# Substitutions in a minibinder against a ParB/Sulfiredoxin domain protein

The target is a ParB/Sulfiredoxin domain-containing protein from Gammaproteobacteria.

Target sequence: MRTDVKLVSIKDLYPHEETDPINFAVLLDKINQEGQWRIPLIIDRDTGIIMDGHHRYNVAAILGFSVVPCYEMSYLSEKVIILDWKTGAPFCYKRIIDYVKSGRVFPPKTTRHYFTEIFDAVRINLNELY

Starting minibinder, the first template: MVSKEELRRLIVSLIKAIAQVLAKGDLEGLFSEVKEAAEKYGFELKSVKVKESKDGLANVRVYLYDPNGNPLELPFTFYEN

Backbone model:
Amino acid sequence: MRTDVKLVSIKDLYPHEETDPINFAVLLDKINQEGQWRIPLIIDRDTGIIMDGHHRYNVAAILGFSVVPCYEMSYLSEKVIILDWKTGAPFCYKRIIDYVKSGRVFPPKTTRHYFTEIFDAVRINLNELY
Amino acid sequence: MVSKEELRRLIVSLIKAIAQVLAKGDLEGLFSEVKEAAEKYGFELKSVKVKESKDGLANVRVYLYDPNGNPLELPFTFYEN
Repeated sequence: MRTDVKLVSIKDLYPHEETDPINFAVLLDKINQEGQWRIPLIIDRDTGIIMDGHHRYNVAAILGFSVVPCYEMSYLSEKVIILDWKTGAPFCYKRIIDYVKSGRVFPPKTTRHYFTEIFDAVRINLNELY
Repeated sequence: MVSKEELRRLIVSLIKAIAQVLAKGDLEGLFSEVKEAAEKYGFELKSVKVKESKDGLANVRVYLYDPNGNPLELPFTFYEN
């Protein structure tokens, strides 16, 4: 079970995929209503690329947060499994790094990240994230 | 000994089975689907434990025996996206 959450500067985080607007609005309302951040992002430690949590990243940006709660994984770890969203075939992480380095993001529902790890939810007051 | 390649194929098989069940919105058939996925690669399912939260996070632990009879525990976290 992972309990080692870090508050990472939002400037060091890089989305790799565009998001669906409908899920953003629902999540924004939930976070504002609760006043707490519950589900940390999952990021690659070496690049800051977001593996999971693009909508939460967008919420953080809209609310003006300077830091975002994250769990760090590595694309070099066997605990990170990436599949093509549509086909379920393996997706090479190097394609993700290359895309982000070129200033691009994939369309929504291009990749799906899975983890052979247990991540805990947190209870971080939003006032700590500014 | 189970090779890294065998383990990876098992893991992907389990991921697809669990994700399919979770997408239905109930856990009916979880044990049977995971059992089928494990047996495809010669692993024996002992049990599957799920902890869901209202935050859209599901923690799943799969307890197995490998083809040599050795116990294996595989943890997973699934997110609603």

Every structure and binding change here is a computer prediction, not a lab measurement.

## Candidate 1: P75Y

How is binding affected by P75Y?

Result: Very negatively, the prediction says. The binder's Pro75, in its third strand, packs against target Ile118 and makes a backbone hydrogen bond with target Glu117. With tyrosine, no reliable binding mode emerges. Proline's compact, rigid ring may help set up this strand pairing.

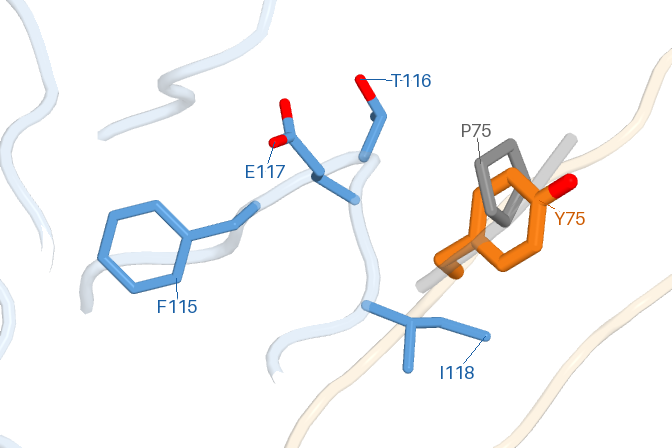
P75Y near target Phe115, Thr116, Glu117 and Ile118, with the old side chain gray, the new one orange and target residues blue. Throughout, dashed lines are the polar contacts of just the one model drawn; some don't hold up in repeat predictions, and the text doesn't count them.

## Candidate 2: P75H

Where does P75H stand relative to the template?

Result: Far behind in predicted binding. Histidine is smaller and more polar than tyrosine, yet the complex is again uncertain. Both give up proline's backbone constraint and add bulk beside target Ile118, and either change could be responsible.

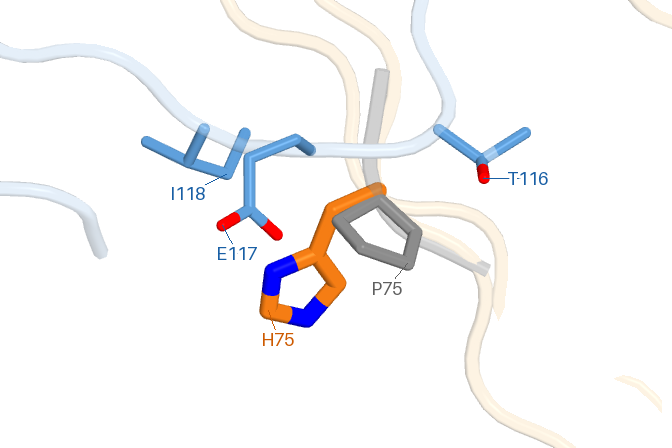
P75H overlaid on the template's pose, near target Thr116, Glu117 and Ile118.

## Candidate 3: I15L

If the template acquires I15L, which way does binding move?

Result: Sharply downward, most likely. Ile15, on the binder's first helix, rests against target Ile81 and Tyr114. Leucine is equally large and similarly hydrophobic, but the candidate cannot be placed with confidence. Isoleucine branches closer to the backbone, and that shape may matter here.

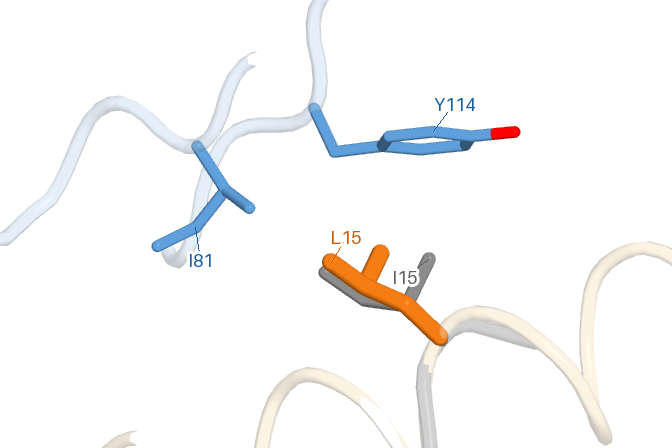
I15L overlaid on the template's pose, near target Ile81 and Tyr114.

## Candidate 4: F76Y

Does F76Y make the binder bind better?

Result: No, it is predicted to bind much worse. The binder's Phe76 lies in the third strand against target Thr116. Tyrosine adds only a hydroxyl, yet leaves the docking in doubt. There may be no room or hydrogen-bond partner for that group.

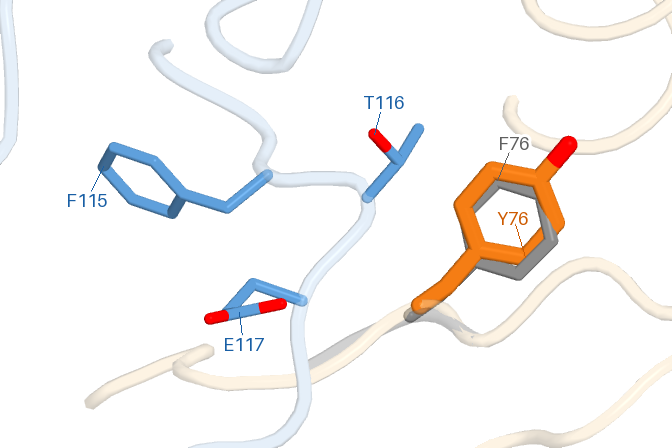
F76Y overlaid on the template's pose, near target Phe115, Thr116 and Glu117.

## Candidate 5: F76L

Is F76L enhancing, neutral or detrimental?

Result: Detrimental to predicted affinity, though less so than tyrosine. Leucine still touches target Thr116, so no lost contact explains the drop. Together, the two substitutions suggest a nonpolar space that phenylalanine fills best.

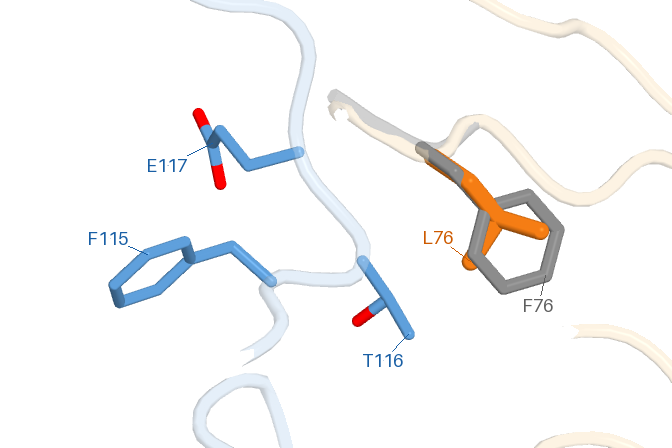
F76L near target Phe115, Thr116 and Glu117.

## Candidate 6: V12G

What does V12G do to binding?

Result: It weakens the modelled binding. Val12, on the binder's first helix, only grazes target Ile81 and Leu83, but with glycine there is no dependable complex. Besides removing that light contact, glycine tends to loosen helices and may unsettle neighboring binder residues Ile11 and Ile15.

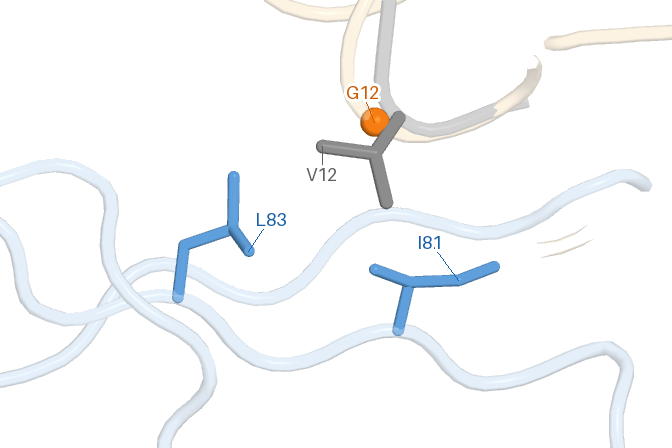
V12G near target Ile81 and Leu83.

## Candidate 7: L57M

How does L57M compare with the template?

Result: It comes out ahead in predicted binding. Leu57, in the binder's second strand, contacts target Ile39. Methionine keeps that contact and also reaches target Ala121, so its longer nonpolar chain probably covers more of this hydrophobic patch. The template now carries Met57.

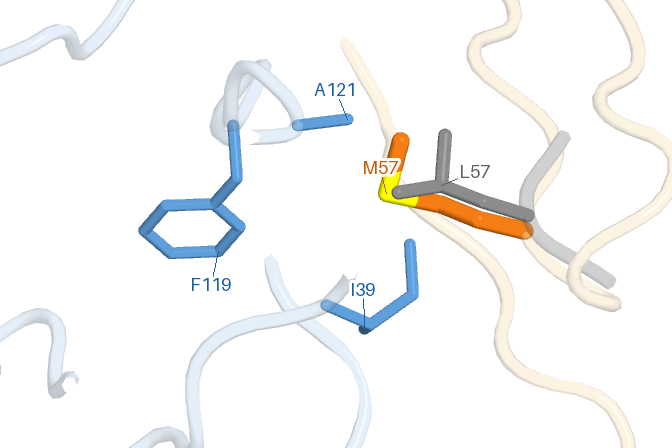
L57M near target Ile39, Phe119 and Ala121.

## Candidate 8: I15L

Which way does binding move if the Met57 template takes on I15L?

Result: Steeply downward, according to the prediction. The binder's Ile15 still sits against target Ile81 and Tyr114, and leucine again gives no trustworthy arrangement. The gain at position 57 does not rescue this substitution.

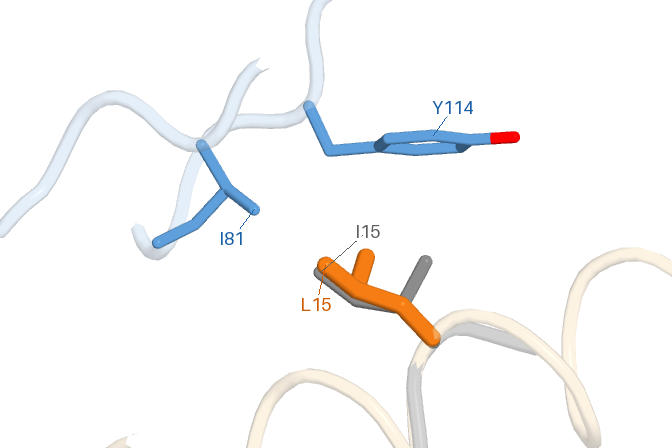
I15L overlaid on the template's pose, near target Ile81 and Tyr114.

## Candidate 9: I15A

Does I15A improve binding?

Result: No, expected binding falls a long way. Alanine suits helices, but it removes most of the side chain that meets target Ile81 and Tyr114, and the binder's placement becomes uncertain. The site seems to need both isoleucine's bulk and its shape.

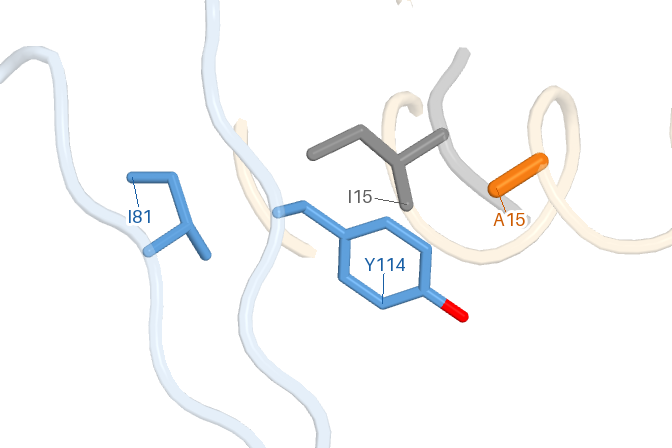
I15A near target Ile81 and Tyr114.

## Candidate 10: K4R

Would K4R count as enhancing, neutral or detrimental?

Result: Enhancing, as modelled. Lys4, early in the binder's first helix, packs against target Glu78 and forms a salt bridge with it. Arginine retains the bridge without the packing. No new contact explains the gain, though arginine's forked tip may pair better with the carboxylate. Arg4 joins Met57 in the template.

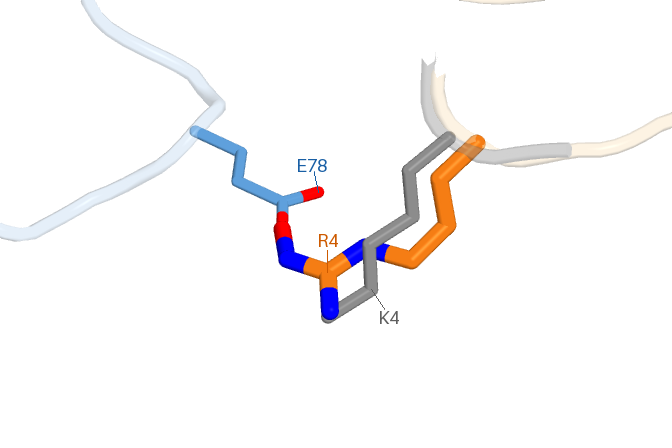
K4R beside target Glu78.

## Candidate 11: K16H

How does binding respond to K16H?

Result: Very poorly, in the prediction. The binder's Lys16 extends from the first helix, lies against target Leu83 and Gly88, and hydrogen-bonds to the Gly88 backbone. Histidine keeps only the packing on Gly88. It probably lacks the length and flexibility to do both of lysine's jobs.

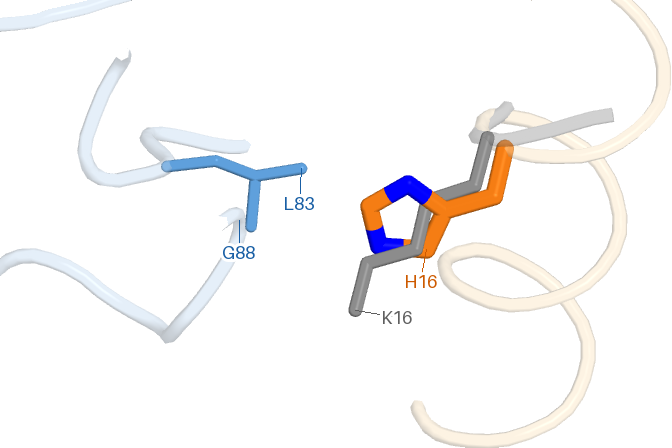
K16H near target Leu83 and Gly88.

## Candidate 12: I15M

Where does I15M stand against the template?

Result: Far behind in computed binding. Methionine is hydrophobic and flexible, but it yields no convincing complex in place of the binder's Ile15. Leucine, alanine and methionine all fare badly, suggesting that the surface of target Ile81 and Tyr114 favors isoleucine's particular branching.

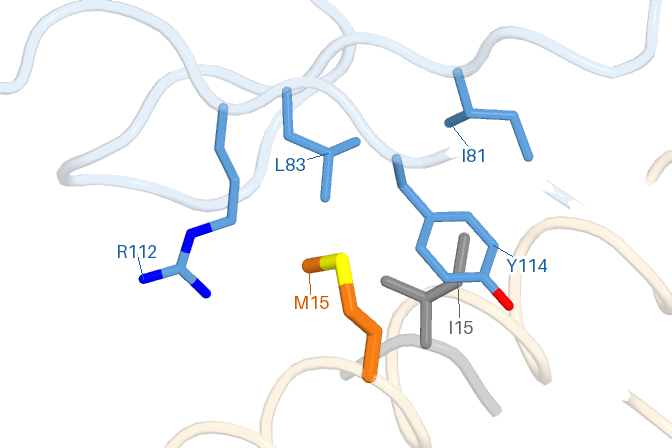
I15M near target Ile81, Leu83, Arg112 and Tyr114.

## Candidate 13: M57F

If the template gains M57F, where does binding go?

Result: Upward, most likely. Like methionine, phenylalanine touches target Ile39 and Ala121, and its broad ring may cover them more fully.

Other contacts shift too. The binder's Asn59 gains a hydrogen bond to the backbone of target Phe119, and binder Tyr79 picks up packing against the same residue. Meanwhile, target Lys30 loses its hydrogen bond with the backbone of binder Lys54 and its salt bridge with binder Asp55. The trade appears worthwhile, and the template now has Arg4 and Phe57.

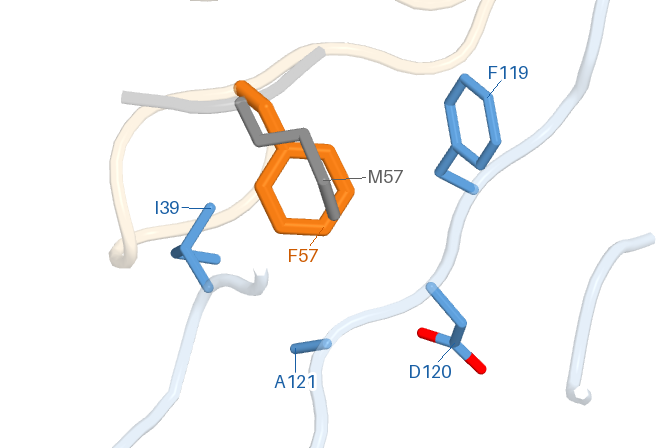
M57F near target Ile39, Phe119, Asp120 and Ala121.

## Candidate 14: R61T

Does R61T strengthen binding?

Result: No, predicted binding is much weaker. Arg61, in the binder's second strand, packs against target Ile118, which the short threonine hardly reaches. Binder Pro75 also stops packing against target Glu117, while binder Arg4 gains packing on target Glu78. Arginine's value here probably lies in its long side chain covering Ile118.

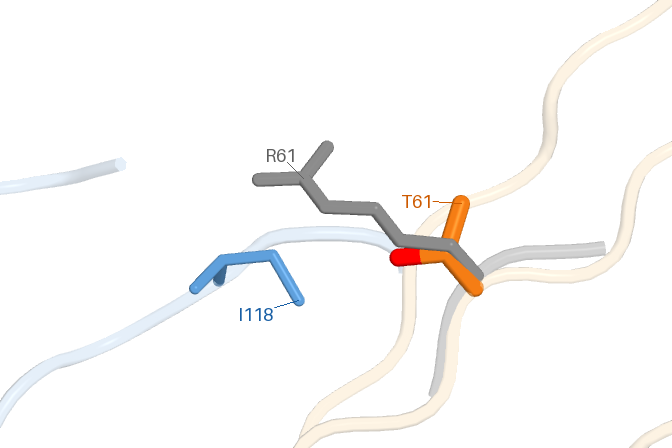
R61T beside target Ile118.

## Candidate 15: Y79F

Is the effect of Y79F enhancing, neutral or detrimental?

Result: About neutral for predicted affinity. The binder's Tyr79, in the third strand, nestles among target Ile39, Ile42, Asp52, Phe115 and Phe119, and phenylalanine keeps all of that packing. A hydrogen bond from this position's backbone to target Arg112 disappears, as does binder Pro75's packing on target Glu117, at little apparent cost. The ring seems to matter more than the hydroxyl. The template keeps Tyr79.

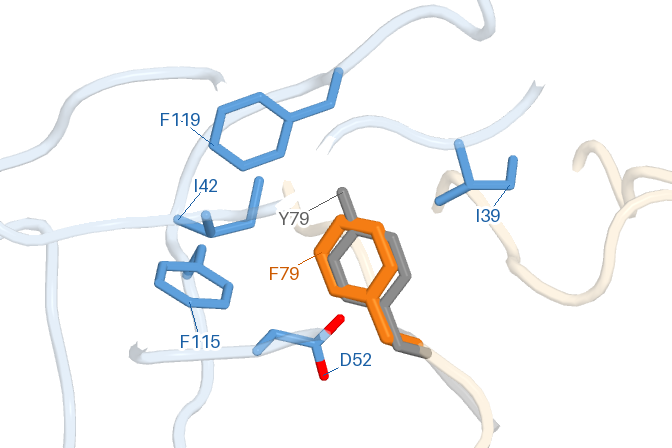
Y79F among target Ile39, Ile42, Asp52, Phe115 and Phe119.

## Candidate 16: N59R

How is binding affected by N59R?

Result: Modelled binding suffers badly. Asn59, in the binder's second strand, touches target Ile118 and hydrogen-bonds to the backbone of target Phe119. With arginine, the pose is no longer reliable. A long, charged side chain may not fit where the small amide does.

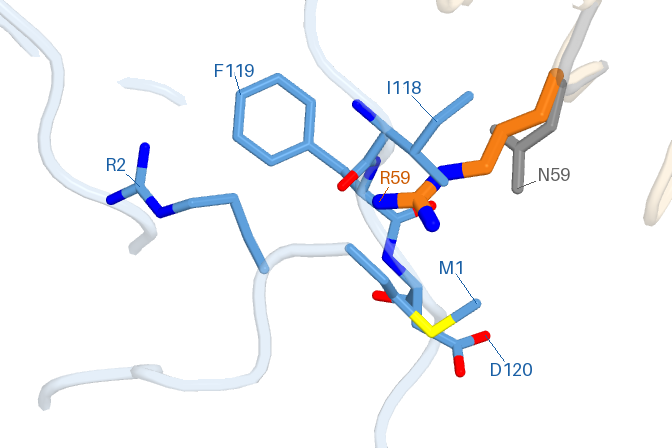
N59R overlaid on the template's pose, near target Met1, Arg2, Ile118, Phe119 and Asp120.

## Candidate 17: F57L

Where does F57L rank relative to the template?

Result: Far behind in expected binding. Restoring the original leucine keeps the contact with target Ile39 but gives up target Ala121. The binder also loses Asn59's hydrogen bond to target Phe119, Arg61's packing on target Ile118 and Pro75's packing on target Glu117. Phenylalanine apparently helps seat the surrounding strands as well as filling its own site.

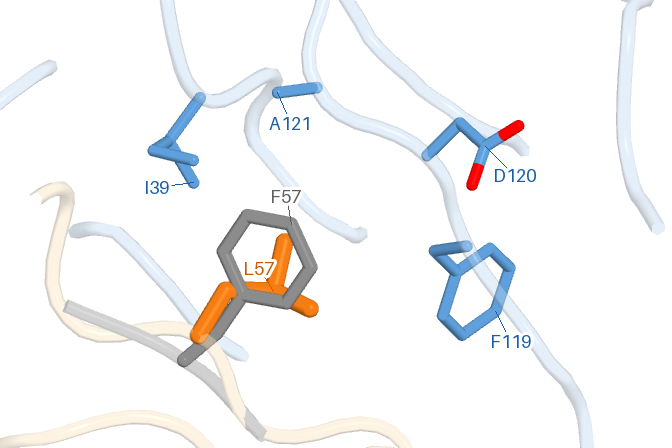
F57L near target Ile39, Phe119, Asp120 and Ala121.

## Candidate 18: K35R

If the template acquires K35R, which way does binding move?

Result: Probably nowhere, as the prediction stays about level. Position 35 is on the binder's second helix, where neither lysine nor arginine has a lasting contact with the target. Binder Asn81 loses its packing on target Trp85, with little apparent effect. The template keeps Lys35.

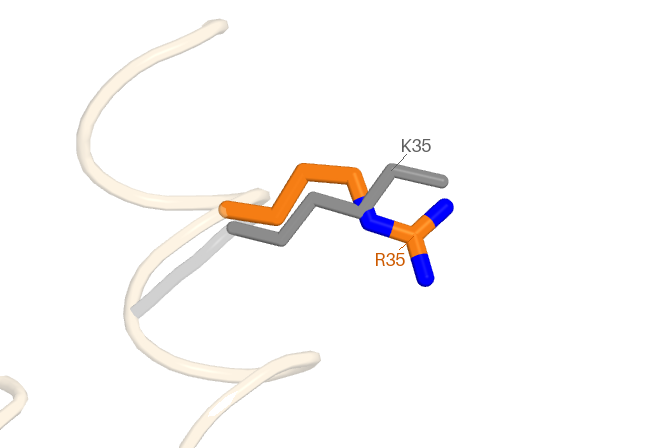
K35R, with no target residue close enough to be drawn.

## The final design

The best design is candidate 13, which differs from the start by K4R and L57F, the latter reached through methionine. Its predicted binding is far better than the starting design's, and its interface is modelled with confidence.

Final sequence: MVSREELRRLIVSLIKAIAQVLAKGDLEGLFSEVKEAAEKYGFELKSVKVKESKDGFANVRVYLYDPNGNPLELPFTFYEN

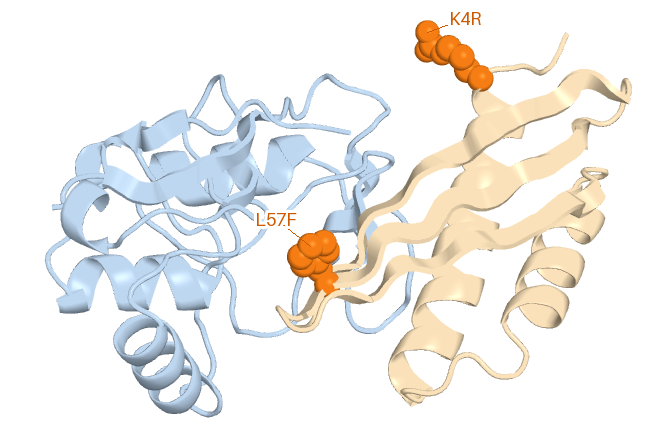
The final complex, with the target pale blue, the binder pale orange and the side chains that differ from the start as orange spheres.

## What this target wants from a binder

The predictions favor a binder strand that pairs with the target's backbone at Phe115 and Glu117, through binder Pro75 and Thr77. Along that strand, they favor proline at 75, phenylalanine at 76 and an aromatic ring at 79, with or without a hydroxyl. Binder Thr77 and Phe78, the latter against target Tyr114, are not varied here.

On the binder's second strand, position 57 does best with a large hydrophobic side chain spanning target Ile39 and Ala121, with phenylalanine ahead of methionine and leucine last. Beside it, the predictions favor a small amide at 59 for the target's Phe119 backbone and a long side chain at 61 over target Ile118.

On the first helix, they favor arginine at 4 for target Glu78, valine at 12 beside target Leu83, isoleucine at 15 against target Ile81 and Tyr114, and lysine at 16 reaching target Gly88.

The predictions argue against glycine at 12, shorter side chains at 16 or 61, aromatic rings at 75 and arginine at 59. Even conservative substitutions such as I15L and F76Y carry a large predicted cost, so matching the side chain's shape appears as important as matching its chemistry.